# Shaping a minibinder against DNA-directed RNA polymerase subunit P

The binder covers a patch of strands and neighbouring loops on DNA-directed RNA polymerase subunit P. This surface mixes aromatic and aliphatic side chains with exposed backbone groups and several arginines.

Target sequence: MMSKILKPETAAEPKGYKGFLYIKCRKCGEVHAFCTRERINGSICPCCGARTFFTEPLKVMRIYCECGLYTRYMTNLKEEMFDANCINCGSLVAVKYNSRKNRYETIRE

Starting binder, 77 residues: QDIFNLVKNKSSDEIYEILEKEFPKMVKLGLLDENGKLIREPSEEEEKVVMLFQQFLILKKQGKIHKLVSLVEIFIN

The binder meets the target with helices 3 and 4, the loop before helix 3 and its C-terminal tail. Each round applies script-chosen changes to the running best, initially the starting binder. All structures and binding outcomes here come from computer modelling of the interface, not from measurement.

## Round 1: Pro42Ala/Glu47Lys/Glu73Tyr

Given Pro42Ala/Glu47Lys/Glu73Tyr, predicted binding drops sharply. In the running best, binder Glu47 forms salt bridges with target Arg62 and Arg72, binder Pro42 rests on target Tyr70, and binder Glu73 pairs with target Arg37. The variant cannot be placed reliably. A lysine facing arginines is a plausible cause, though the other changes may contribute.

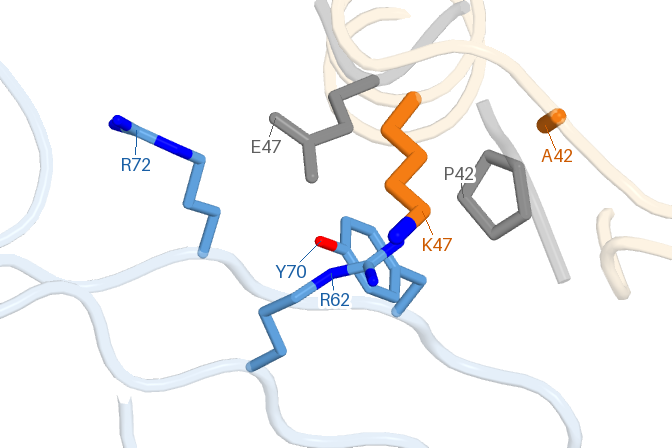
Glu47Lys and Pro42Ala are laid onto the earlier pose near target Arg62, Tyr70 and Arg72, with old side chains gray, new ones orange and target residues blue. The close-ups each come from a single predicted structure, whose polar contacts are dashed; only those that persist from model to model count as bonds in the text.

## Round 2: Ile39Val/Ser70Asp

With Ile39Val/Ser70Asp, the modelled complex seems about as tightly bound, and the running best stays. Binder Asp70 keeps the serine's contact with target Arg37 and adds a salt bridge, while binder Val39 loses a faint touch on target Tyr64. The new charge pair may only just repay the cost of shedding water.

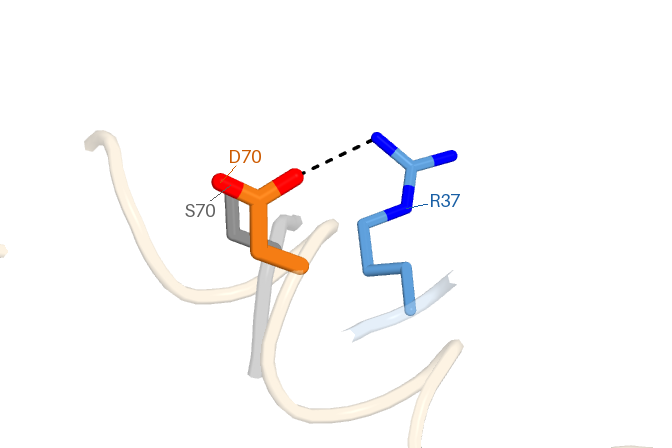
Ser70Asp is shown beside target Arg37.

## Round 3: Gln55Met/Ile58Gly/Ile74Glu

If you make Gln55Met/Ile58Gly/Ile74Glu, predicted binding goes far down. No dependable pose emerges. Beforehand, binder Ile74 sits against target Gly19, Phe20 and Cys35, and binder Gln55 also meets that Phe20. A carboxylate probably suits this nonpolar patch poorly, and glycine may also weaken helix 3.

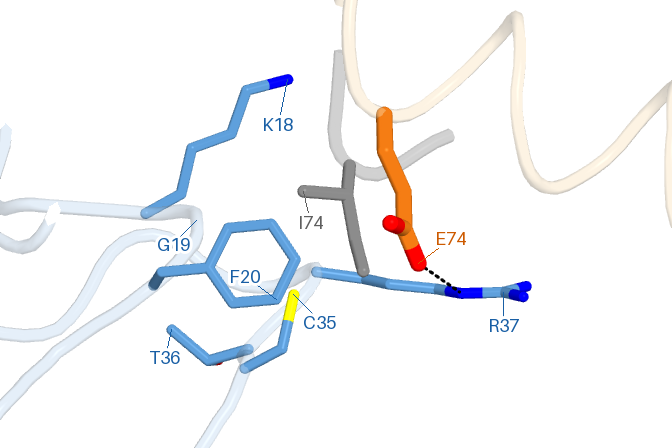
Ile74Glu is shown with target Gly19, Phe20, Cys35 and their neighbours.

## Round 4: Met51Asn/Phe75Leu

The computed verdict on Met51Asn/Phe75Leu is strongly destabilizing for binding. Binder Met51 spans target Phe20, Tyr70, Thr71 and Arg72, whereas binder Phe75 only grazes that Phe20. The variant's placement is uncertain, but a short, polar asparagine seems unlikely to fill the methionine's space.

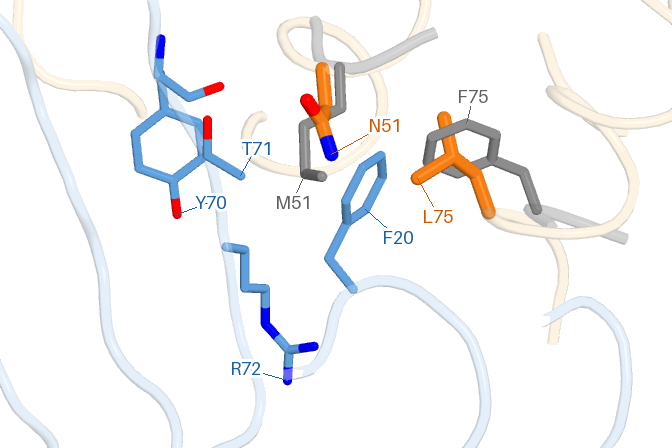
Met51Asn and Phe75Leu appear with target Phe20, Tyr70, Thr71 and Arg72.

## Round 5: Arg40Glu/Glu44Ile/Phe75Leu

For predicted binding, Arg40Glu/Glu44Ile/Phe75Leu is inconsequential and is not kept. Binder position 44 loses its salt bridge to target Arg103, binder Leu75 settles onto target Phe20, and binder position 40 still only brushes target Tyr64. Since Phe75Leu is tolerated here, Met51Asn is the likelier cause of the loss in round 4.

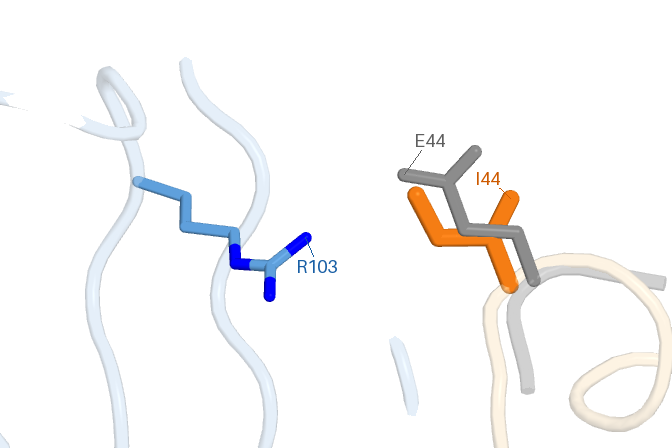
Glu44Ile is shown beside target Arg103.

## Round 6: Val50Ile/Gln54Lys/Glu73Lys

Given Val50Ile/Gln54Lys/Glu73Lys, predicted binding falls steeply, with no trustworthy pose. In the running best, binder Gln54 hydrogen-bonds to the backbone of target Gly68 and Tyr70, and binder Val50 lies against that tyrosine. A lysine side chain cannot accept hydrogen bonds as an amide does, and binder Lys73 would face positive target Arg37. Either could underlie the loss.

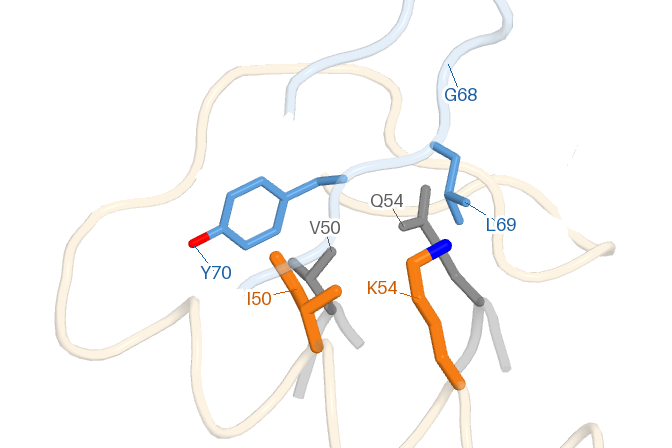
Gln54Lys and Val50Ile appear with target Gly68, Leu69 and Tyr70.

## Round 7: Lys37Arg/Ile58Asn

With Lys37Arg/Ile58Asn, the modelled complex seems more loosely bound. Binder Lys37 lies against target Cys67 and Gly68, which the arginine hardly reaches. Binder position 58 loses its light contact with target Leu69 and Asn88. Farther off, binder Ile74 leaves target Gly19 and Phe20, so the cost may be spread across the interface.

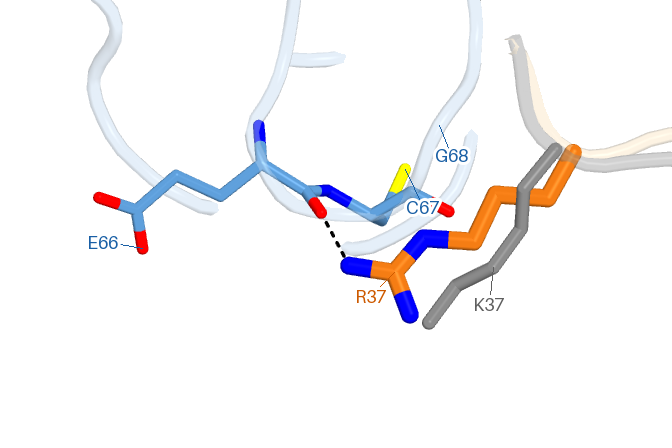
Lys37Arg is shown with target Glu66, Cys67 and Gly68.

## Round 8: Arg40Ser/Gln54His/Ile74Thr

Make Arg40Ser/Gln54His/Ile74Thr, and expected binding goes down a long way. Binder His54 keeps the hydrogen bond to the backbone of target Tyr70 but not that to target Gly68. The smaller, more polar binder Thr74 loses target Phe20, and binder Ser40 makes no lasting contact. Weaker hydrogen bonding and poorer packing probably add up.

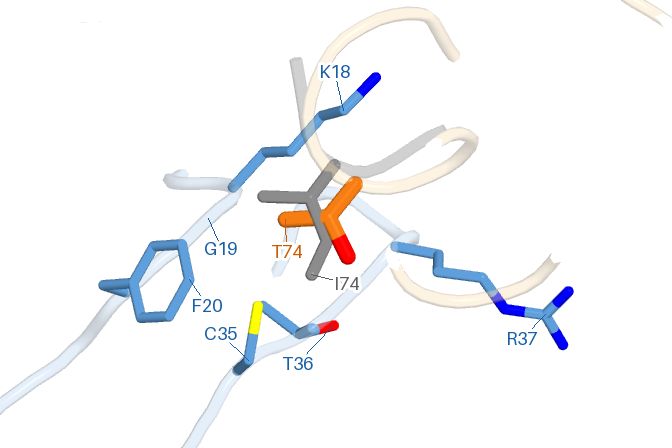
Ile74Thr is shown with target Gly19, Phe20, Cys35 and their neighbours.

## Round 9: Gln55Lys/Ile58Phe/Ile74Val

Gln55Lys/Ile58Phe/Ile74Val is computed to be destabilizing for binding. Binder Lys55 still meets target Phe20, but binder Phe58 finds no stable partner and binder Val74 no longer reaches target Gly19. Valine is a carbon shorter than isoleucine, so size may matter here as well as polarity, though its effect is not isolated.

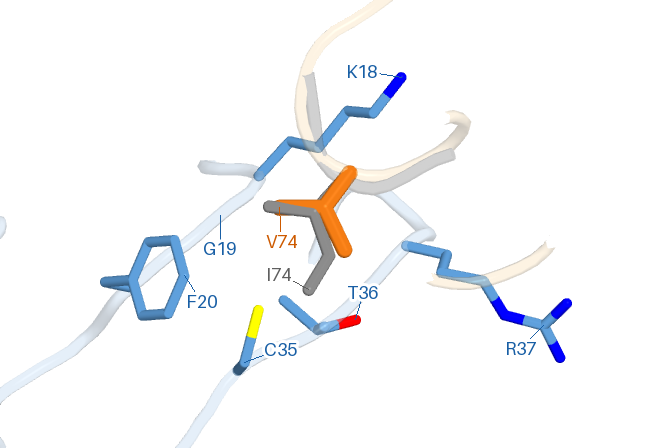
Ile74Val is shown with target Gly19, Phe20, Cys35 and their neighbours.

## Round 10: Glu47Asp/Gln55Phe

For predicted binding, Glu47Asp/Gln55Phe is beneficial, and the variant becomes the running best. Binder Asp47 keeps the salt bridges to target Arg62 and Arg72 and the hydrogen bond to target Tyr70, and now also nestles against that Arg72. Binder Phe55 reaches beyond target Phe20 to Leu69 and Ile87, a hydrophobic group that should suit an aromatic ring.

Elsewhere, binder Glu41 and Asn77 gain hydrogen bonds to target Tyr64 and Arg39, respectively. Neither change can take the credit alone.

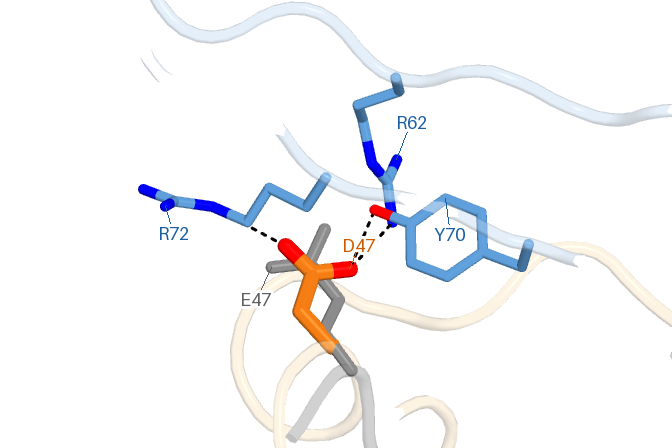
Glu47Asp is shown with target Arg62, Tyr70 and Arg72.

## Round 11: Glu41Gln/Asp47Thr/Glu73Asp

Given Glu41Gln/Asp47Thr/Glu73Asp, predicted binding drops heavily, and the binder has no reliable placement. The changes remove the charges of binder Glu41 and Asp47, which pair with target Arg62 and, for the aspartate, target Arg72. They also shorten the acid facing target Arg37. As in round 1, leaving arginines without partners is a likely cause.

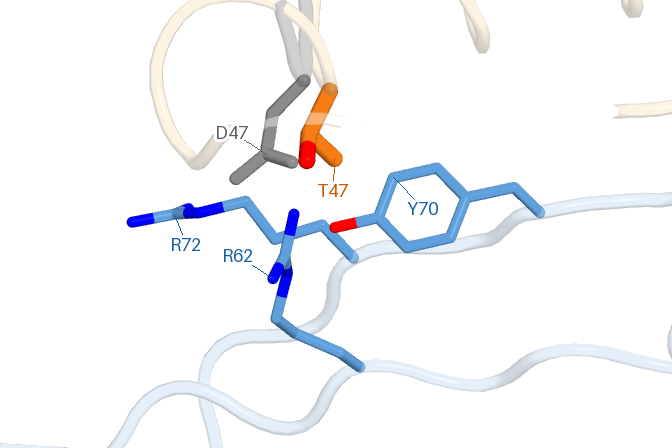
Asp47Thr is laid onto the earlier pose beside target Arg62, Tyr70 and Arg72.

## Round 12: Ser70Asp/Glu73Met/Phe75Leu

With Ser70Asp/Glu73Met/Phe75Leu, the modelled complex seems more tightly bound, and all three changes join the running best. The salt bridge to target Arg37 passes from binder position 73 to Asp70. Binder Met73 still lies along that arginine, now joined by binder Ile74, and keeps its backbone hydrogen bond to target Lys18. Binder Leu75 stays on target Phe20, while binder Asn77 lets go of target Arg39.

The gain may come from pairing the charge of target Arg37 while covering its aliphatic stem. Ser70Asp and Phe75Leu each appear in earlier neutral variants, which suggests that Glu73Met or the combination matters.

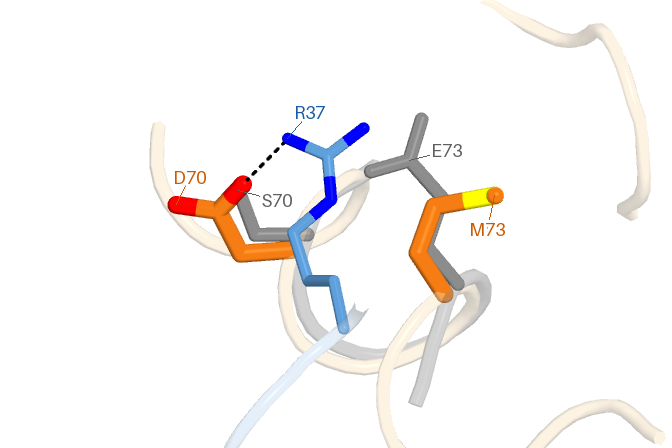
Glu73Met and Ser70Asp appear beside target Arg37.

## Round 13: Glu44Asp/Lys61Arg

If you make Glu44Asp/Lys61Arg, predicted binding stays put, as does the running best. Binder Asp44 keeps target Arg103 and adds a salt bridge to target Arg62, but binder Asp47 loses its own bridge to that Arg62 and its hydrogen bond to target Tyr70. This looks like an even trade. Binder position 61 has no lasting target contact either way.

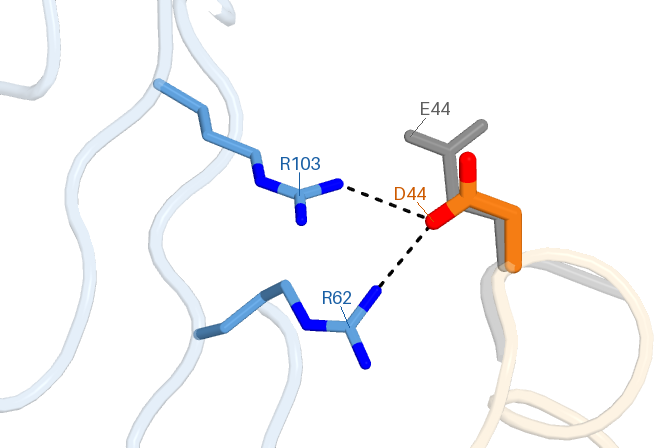
Glu44Asp is shown with target Arg62 and Arg103.

## Round 14: Glu34Lys/Ile76Gln

The computed verdict on Glu34Lys/Ile76Gln is neutral for binding, and neither change is kept. Binder position 34 does not engage the target. Binder position 76 hydrogen-bonds to target Lys18 through its backbone, which probably explains why glutamine serves as well as isoleucine.

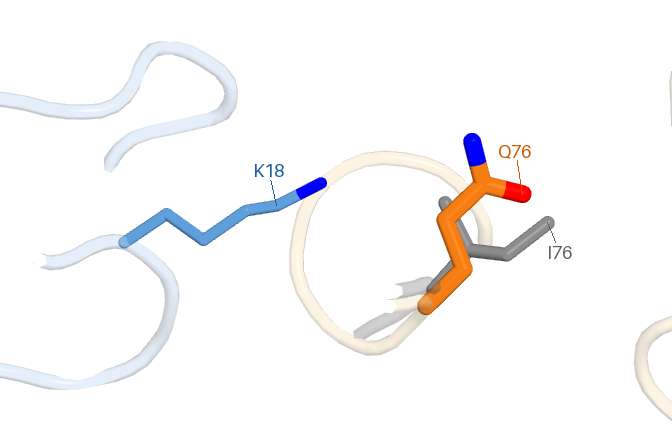
Ile76Gln is shown beside target Lys18.

## Round 15: Pro42Tyr/Leu75Phe

For predicted binding, Pro42Tyr/Leu75Phe makes little difference, so the running best stands. Binder Tyr42 keeps the proline's contacts with target Arg62, Tyr64 and Tyr70 and adds a backbone hydrogen bond to that Tyr64. Binder Phe75 meets target Phe20 as leucine does. The contacts do not explain why the added bond brings no gain.

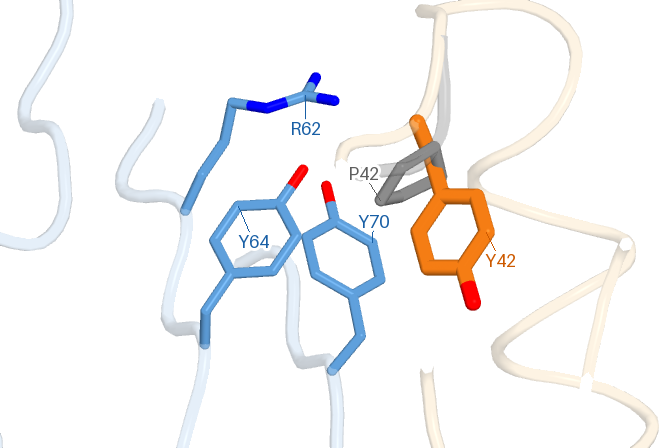
Pro42Tyr is shown with target Arg62, Tyr64 and Tyr70.

## Round 16: Asn5Asp/Glu44Asp

Given Asn5Asp/Glu44Asp, predicted binding stays level and the variant is set aside. Binder position 5, in helix 1, makes no lasting target contact. Binder Asp44 again adds target Arg62 to its pairing with target Arg103, this time at no cost to binder Asp47. Another acid on an already paired arginine seems to add little.

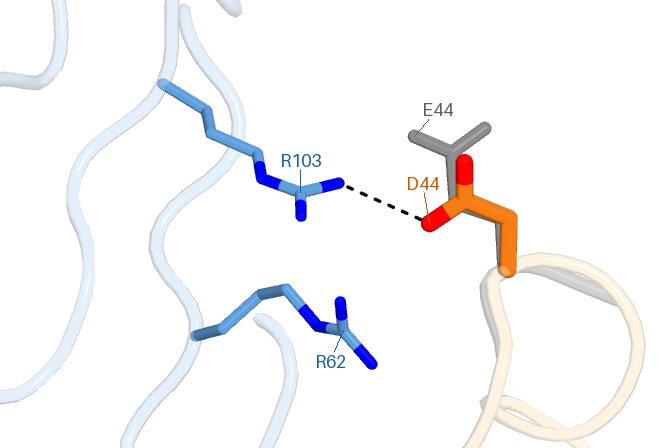
Glu44Asp appears beside target Arg62 and Arg103.

## Round 17: Ser43Glu/Gln54Ile

With Ser43Glu/Gln54Ile, the modelled complex seems more loosely bound. Binder Ile54 touches target Tyr70 but cannot make the glutamine's hydrogen bonds to the target backbone, and binder Leu38 loses its backbone bond to target Gly68. Binder position 43 only skims target Arg62 before and after, so the missing amide is the likelier cause.

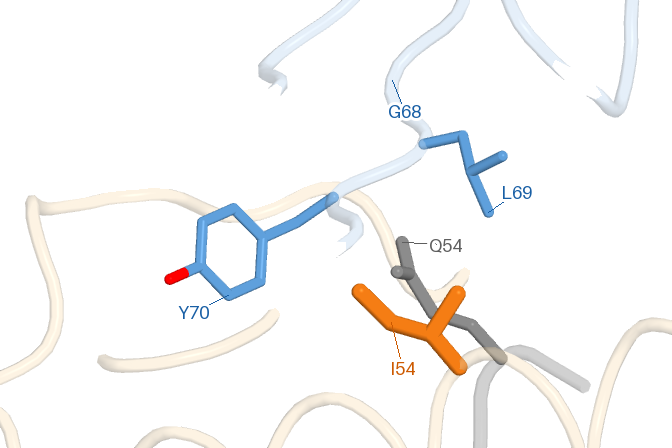
Gln54Ile is shown with target Gly68, Leu69 and Tyr70.

## Round 18: Gly36Arg/Pro42Leu/Asp47Gln

Make Gly36Arg/Pro42Leu/Asp47Gln, and expected binding goes down sharply. Binder Gln47 keeps the hydrogen bond to target Tyr70 but loses the salt bridges to target Arg62 and Arg72. The binder shifts: its Arg36 and Leu42 hold no steady contact, and its Lys37 and Leu38 release target Gly68. Both the lost charge and the disturbed loop may contribute.

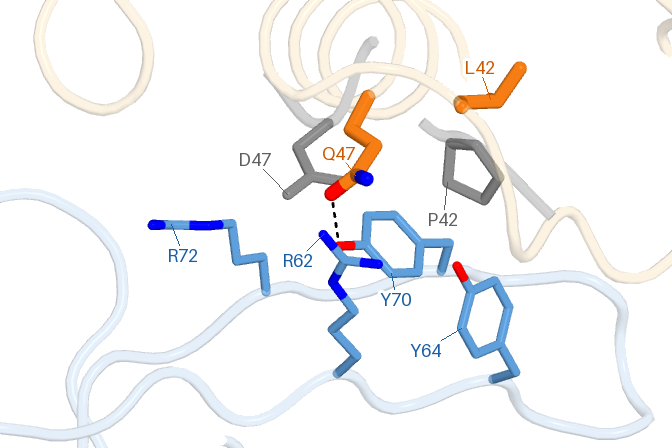
Asp47Gln and Pro42Leu appear with target Arg62, Tyr64, Tyr70 and Arg72.

## Round 19: Asn5Asp/Tyr16Glu/Glu44Asp

Asn5Asp/Tyr16Glu/Glu44Asp is computed to be neutral for binding and is not carried forward. Binder positions 5 and 16 stay out of the interface. As in round 13, binder Asp44 takes over target Arg62 from binder Asp47, which also loses its hydrogen bond to target Tyr70, apparently with no net effect.

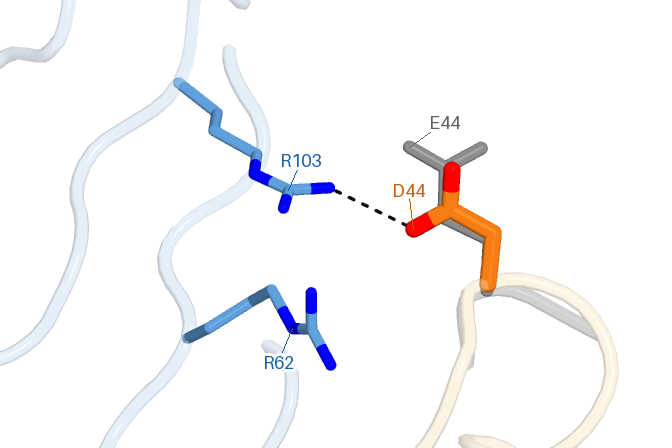
Glu44Asp is drawn with target Arg62 and Arg103.

## The overall best

The best design comes from round 12. It carries Glu47Asp/Gln55Phe/Ser70Asp/Glu73Met/Phe75Leu, has a confidently modelled interface and is predicted to bind better than the start.

Final sequence: QDIFNLVKNKSSDEIYEILEKEFPKMVKLGLLDENGKLIREPSEEEDKVVMLFQFFLILKKQGKIHKLVDLVMILIN

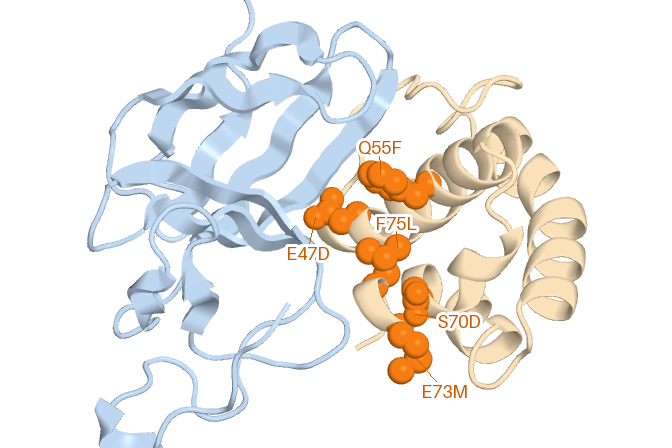
The whole final complex is shown with the target pale blue, the binder pale orange and side chains that differ from the start as orange spheres.

## What this target wants from a binder

The predictions favor a hydrophobic centre over target Phe20, Leu69 and Tyr70. On the binder, that means a long nonpolar Met51, an aromatic Phe55 and a full-sized Ile74, with leucine or phenylalanine at 75. Binder Leu38, Pro42 and Val50 complete the cover of target Tyr70, and tyrosine is tolerated at 42.

Around this centre, they favor an acid at binder position 47 for target Arg62 and Arg72, and glutamine at binder position 54 for the backbone of target Gly68 and Tyr70. Target Arg37 is best served by binder Asp70 alongside a nonpolar Met73. Binder positions 44 and 76 are more forgiving, and the charge changes tried outside the interface bring no predicted gain.

Because changes come in groups, blame on any one is an inference. Still, the predictions argue against a neutral or positive residue at binder position 47, a short polar one at 51, replacing Gln54, and a smaller, polar or charged residue at 74. Every variant that replaces binder Ile58 also fares worse, so they favor keeping it despite its light contact.